The target, a DUF1684 domain-containing protein from Streptomycetaceae: MLTAVEADGLSVDGRPFAGAVRLAADRGPEAQARVALAEKRLFVLVREGVWGVRVYDPEAEARRAFKGIVATAYDPRWSVPGRFTPHDEPRTVRVGNADGRERGLALAGELAFTLDGRELTLQVAQQGDGRLWAVFADATSGDSSFRFRFLYPAAPDTEGRTTVDFNRAQLPPCAFADHFICPFPPPGNTLDAAIGAGERALD

The starting binder: NFYDDDISFDEILSVAEFYAPDYEFDSESYDEALNEFVARDPDGERVTVTYRLIETDDGQIVFFTFEKNGNRKYLPLKIYVI

On the target, the site runs from a strand bearing Arg54 and Tyr56 to a greasy patch around Phe66, Ile69 and Phe176, with Glu199 nearby. The binder pairs its fifth strand with that target strand and lays a helix alongside. Every structure and binding effect here is computed, and none is measured.

Each step makes replacements in the parent, the best binder so far. The replaced residues are the binder's, and the partners they touch are the target's.

## Positions 63 and 76

Phe63 packs against target Phe66, Ile69 and Phe176, while Pro76 touches Phe66. Would F63L with P76L set the binder back?

No, predicted binding improves, and this becomes the parent. Leu63 keeps Ile69 and Phe176, and Leu76 reaches both Phe66 and Phe176. The two leucines may share the greasy patch better, though neither can be credited alone.

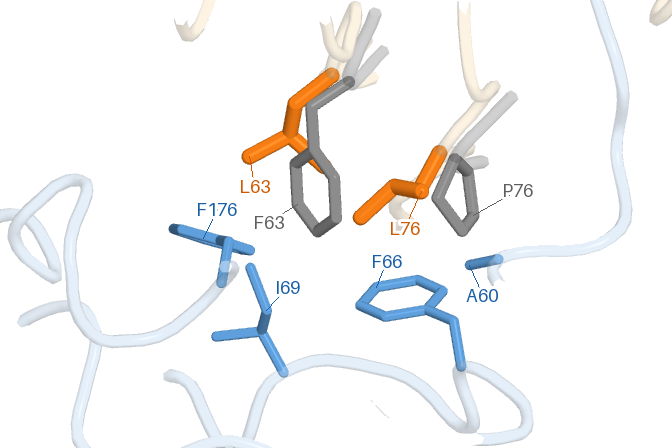
F63L and P76L near target Phe66, Ile69 and Phe176, with old side chains gray, new ones orange and target residues blue. Here and below, any dashes link polar atoms that lie close in one sampled model; the text follows the consensus of the predictions, so the two can differ.

## Position 74

Tyr74 rests on target Phe66, Ile69 and Ala71 and hydrogen-bonds to Glu199. Is Y74W a favourable change?

No, the prediction is unfavourable. Tryptophan keeps the three nonpolar partners but loses Glu199, suggesting that tyrosine's hydroxyl matters.

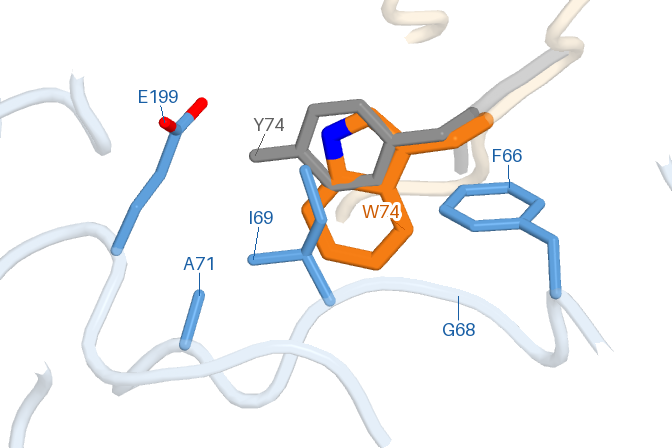
Y74W near target Phe66, Ile69, Ala71 and Glu199.

## Positions 61 and 74

Ile61 only grazes target Phe176, and the parent's Tyr74 bonds to Glu199. If we introduce I61Y and Y74W together, should we expect improvement?

No, expect a decline. Tyr61 finds no lasting partner, and Trp74 again misses Glu199, a loss the extra ring apparently cannot offset.

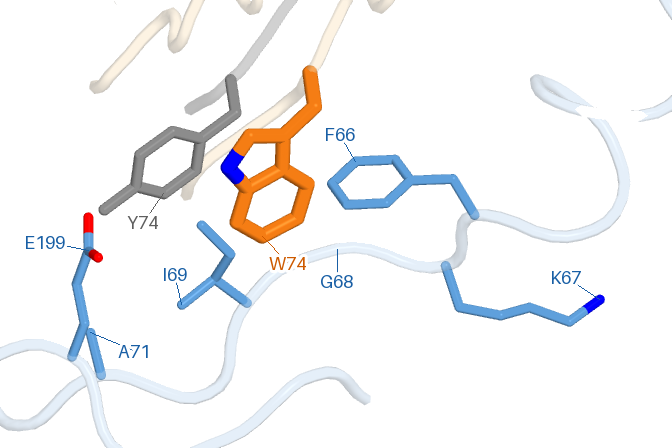
Y74W near target Phe66, Gly68, Ile69 and Glu199.

## Positions 72 and 80

Arg72 hydrogen-bonds to the backbone of target Thr72 and Asn167. Tyr80 bonds to Lys40 and packs on Val55. Would R72E with Y80M be a step backward?

Yes, modelled binding worsens sharply. Glu72 trades its old bonds for a backbone bond to Ile69 and sits near Glu199, where like charges probably repel. Met80 keeps only its backbone bond to Val55, so either replacement could contribute.

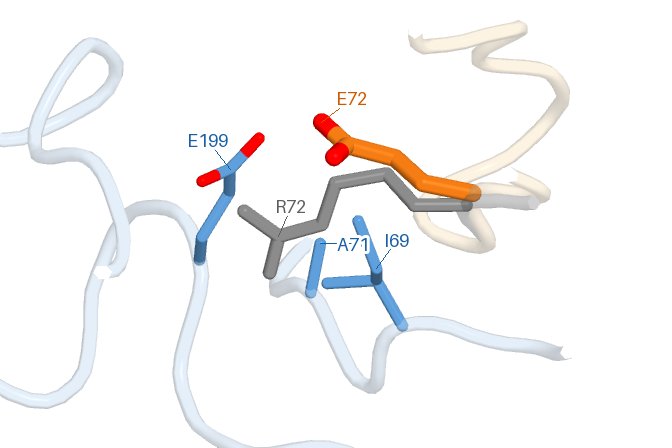
R72E near target Ile69, Ala71 and Glu199, with the old binder laid onto the new pose.

## Positions 14 and 56

Ser14 hydrogen-bonds to target Arg41 and touches Phe43, while Thr56 touches Ala177. Do S14E and T56Y favour binding?

The prediction is neutral, so the parent stays. Glu14 forms a salt bridge with Arg41, and the binder's new Tyr56 bonds to the Pro173 backbone. Such bonds may barely repay the cost of displacing water.

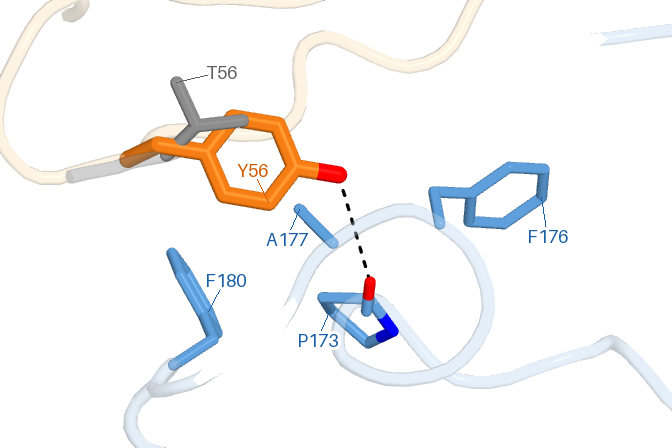
T56Y near target Pro173, Phe176, Ala177 and Phe180.

## Positions 72 and 77

Arg72 holds the target backbone, and Leu77 lies against target Tyr56, Asp57 and Pro58. Should we expect R72T with L77P to improve the binder?

No, expect a steep decline. Thr72 makes no stable contact, and Pro77 retains only Tyr56. Threonine is probably too short, and proline, lacking a backbone NH, may also disturb the strand.

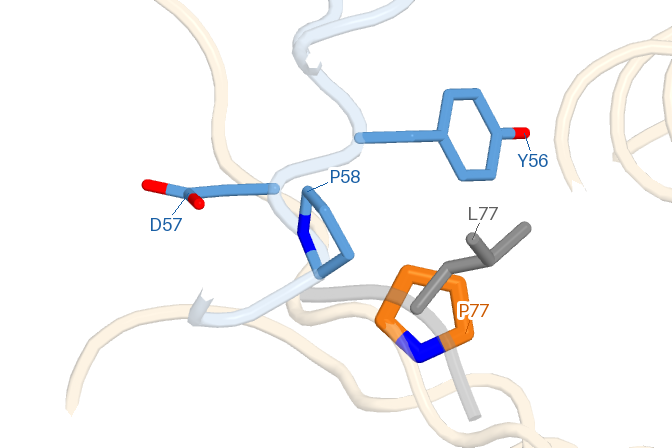
L77P near target Tyr56, Asp57 and Pro58.

## Positions 63 and 72

Leu63 touches target Ile69 and Phe176, while Arg72 bonds to Thr72 and Asn167. Would L63F with R72Q lose ground?

Yes, predicted binding falls a long way. Phe63 keeps only Phe176, and Gln72 merely brushes Gly68 and Ile69. Every step removing Arg72 fares badly, hinting that its reach and hydrogen-bond donors matter, although a second replacement always accompanies the loss.

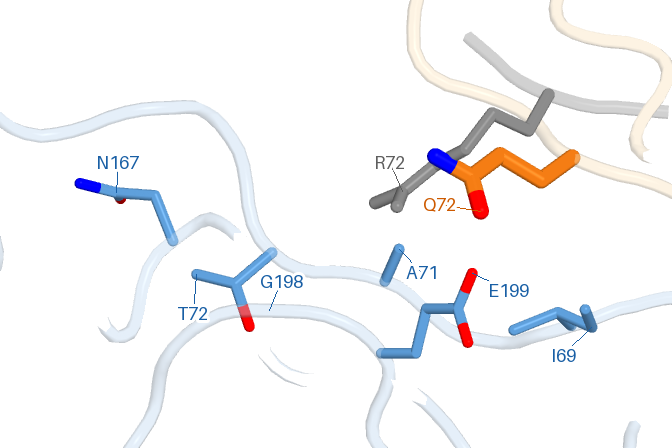
R72Q near target Ile69, Thr72, Asn167 and Glu199.

## Position 65

Thr65, on the binder's fourth strand, has no consistent contact with the target. Is T65S favourable?

Yes, the prediction is favourable, and this becomes the parent. Ser65 has no lasting partner either. A salt bridge appears elsewhere, between binder Glu17 and target Arg34, but the contacts offer no clear explanation.

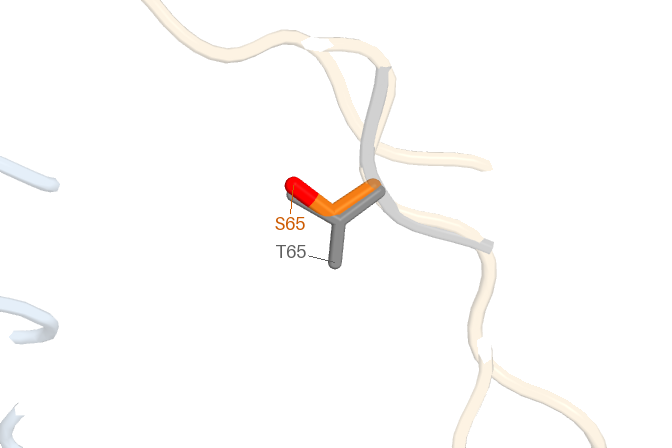
T65S, with no target residue close enough to draw.

## Positions 54 and 80

Ile54 packs against target Pro173 and Phe176. Tyr80 rests on Val55 and Asp57 in this parent. With I54F and Y80E, should we expect a gain?

No, expect weaker binding. Phe54 adds a contact with Phe180, but Glu80 keeps only the backbone bond to Val55. Losing the tyrosine's packing, and placing an acid near Asp57, may outweigh that addition.

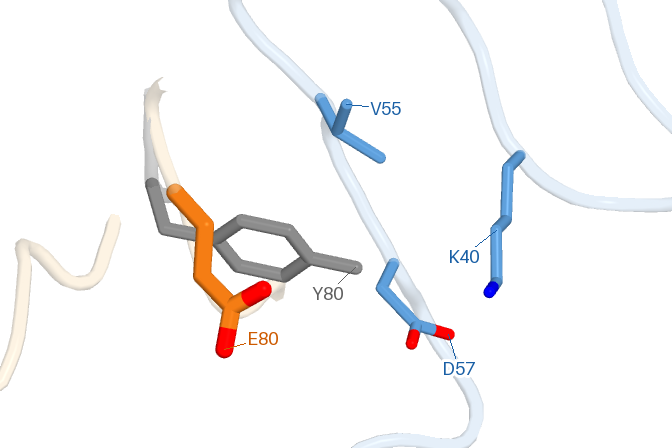
Y80E near target Lys40, Val55 and Asp57.

## Position 54

The parent's Ile54 sits on target Pro173 and Phe176. Would I54H be a step backward?

Yes, computed binding worsens. Histidine touches Pro173 and Phe180 but lets go of Phe176, as does binder Leu76. A polar ring seems a poorer match for this greasy surface.

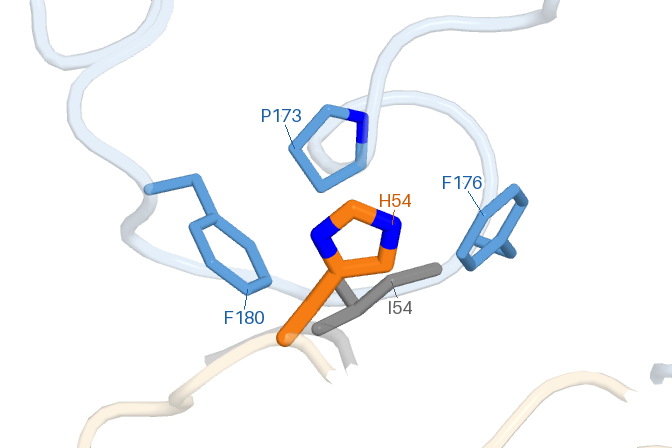
I54H near target Pro173, Phe176 and Phe180.

## Positions 2 and 76

Phe2 covers target Leu45, Arg47, Val50 and Gly52, while Leu76 touches Phe66 and Phe176. Is F2L with L76E a change for the better?

No, it is predicted to be strongly unfavourable. Leu2 retains only Val50, and Glu76 has no steady partner. Packing is lost in two places, and a charge probably sits badly against the phenylalanines.

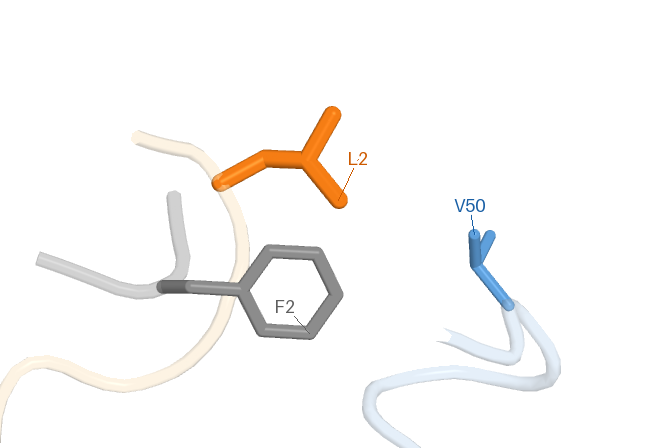
F2L near target Val50, with the old binder laid onto the new pose.

## Positions 11 and 79

Glu11 forms a salt bridge with target Arg54 and a hydrogen bond with Tyr56, though it lies near the like-charged Asp26. Ile79 packs on Arg54 and Tyr56. Should E11I with I79M bring improvement?

No, expect a decline. Met79 keeps both partners, while Ile11 touches Asp26, Phe43 and Tyr56 without any polar bonds. The lost salt bridge is a likely cause, though it is not tested alone.

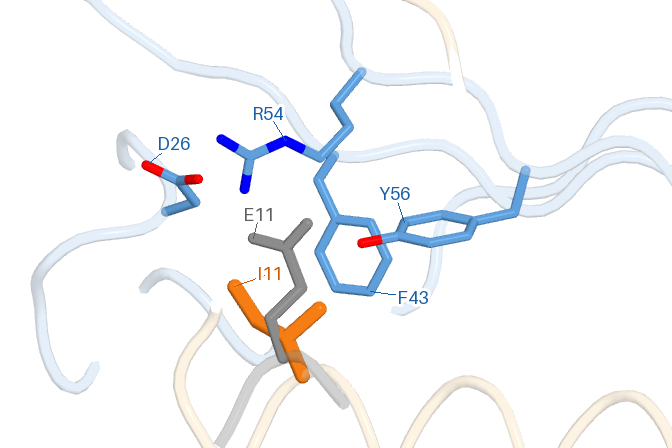
E11I near target Asp26, Phe43, Arg54 and Tyr56.

## Positions 15 and 19

On the binder's helix, Val15 touches target Phe43 and Tyr56. Tyr19 bonds to the backbone of Glu39, Arg41 and Tyr56. Would V15L with Y19N be a setback?

No, it is a predicted step forward and becomes the parent. Leu15 keeps the same partners, Asn19 bonds to Tyr56 and Arg63, and binder Phe18 now reaches Tyr56 too. Together the replacements may seat the helix better around that ring.

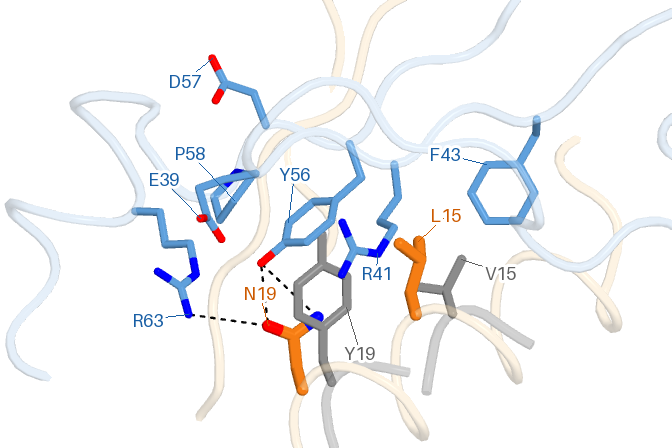
V15L and Y19N near target Arg41, Phe43, Tyr56 and Arg63.

## Position 52

Arg52 forms a salt bridge with target Glu199 and a hydrogen bond with Gln170. Does R52Q favour binding?

No, the prediction is much worse. Gln52 touches only Pro173, the pose shifts, and binder Ile54 leaves Pro173 and Phe176. The long, charged arginine appears to hold this side in place.

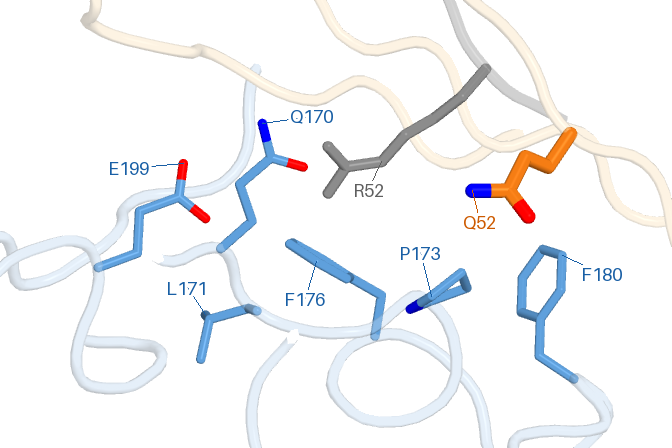
R52Q near target Gln170, Pro173 and Glu199.

## Positions 55 and 75

Glu55 just brushes target Phe180, and Leu75 just brushes Phe66. If we introduce E55F and L75W, should the binder improve?

No, expect binding to weaken. Both rings make the same glancing contacts, so their bulk seems to buy nothing, though that does not explain the decline.

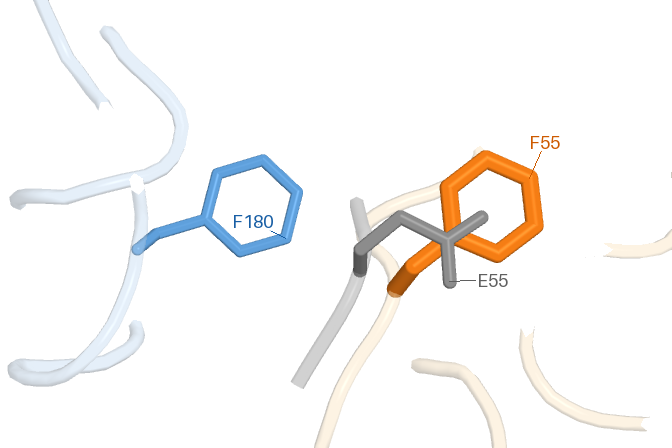
E55F near target Phe180.

## Positions 74 and 76

Tyr74 spans target Phe66, Ile69, Ala71 and Glu199, while Leu76 packs on Ala62, Arg63, Phe66 and Phe176. Would Y74M with L76W be a step backward?

Yes, a large one in the prediction. Met74 scarcely reaches Ala71 and loses the Glu199 bond. Trp76 leaves Ala62 and Phe176 for Lys67 and Gly68, perhaps because it is too big for leucine's place.

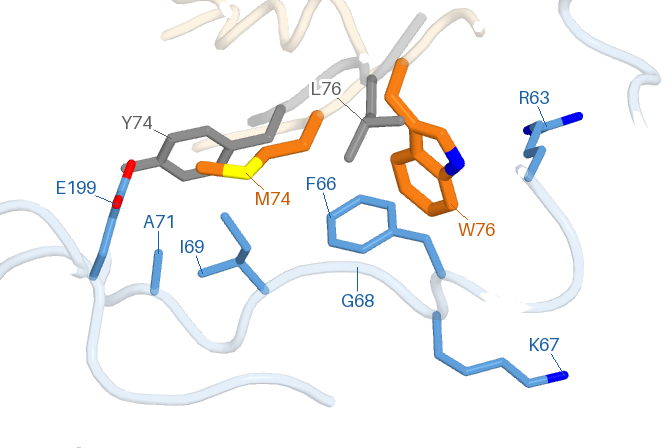
Y74M and L76W near target Phe66, Lys67, Ile69 and Glu199.

## What this target wants

The best design carries V15L, Y19N, F63L, T65S and P76L. It is predicted to bind far better than the start, with a confidently modelled interface.

Its sequence: NFYDDDISFDEILSLAEFNAPDYEFDSESYDEALNEFVARDPDGERVTVTYRLIETDDGQIVLFSFEKNGNRKYLLLKIYVI

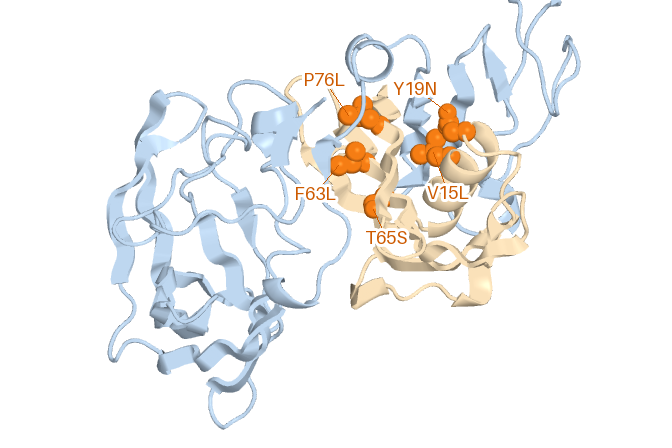
The final complex, with the target pale blue, the binder pale orange and side chains that differ from the start as orange spheres.

The predictions favor a binder whose residues 78, 80 and 82 pair backbones with the target strand, and whose Ile54, Leu63 and Leu76 gather around target Phe176. Single replacements support isoleucine at 54, a long positive side chain at 52 and tyrosine at 74, the latter two both engaging target Glu199. They also support serine at 65, for unclear reasons.

Paired replacements suggest keeping arginine at 72, aromatic rings at 2 and 80, and an acid at 11 facing target Arg54. On the helix, they favor leucine at 15 with asparagine at 19, beside target Tyr56.

The predictions argue against polar or charged side chains on the greasy patch, tryptophan at 74 or 76, proline within the pairing strand, and extra bulk where the binder only grazes the target.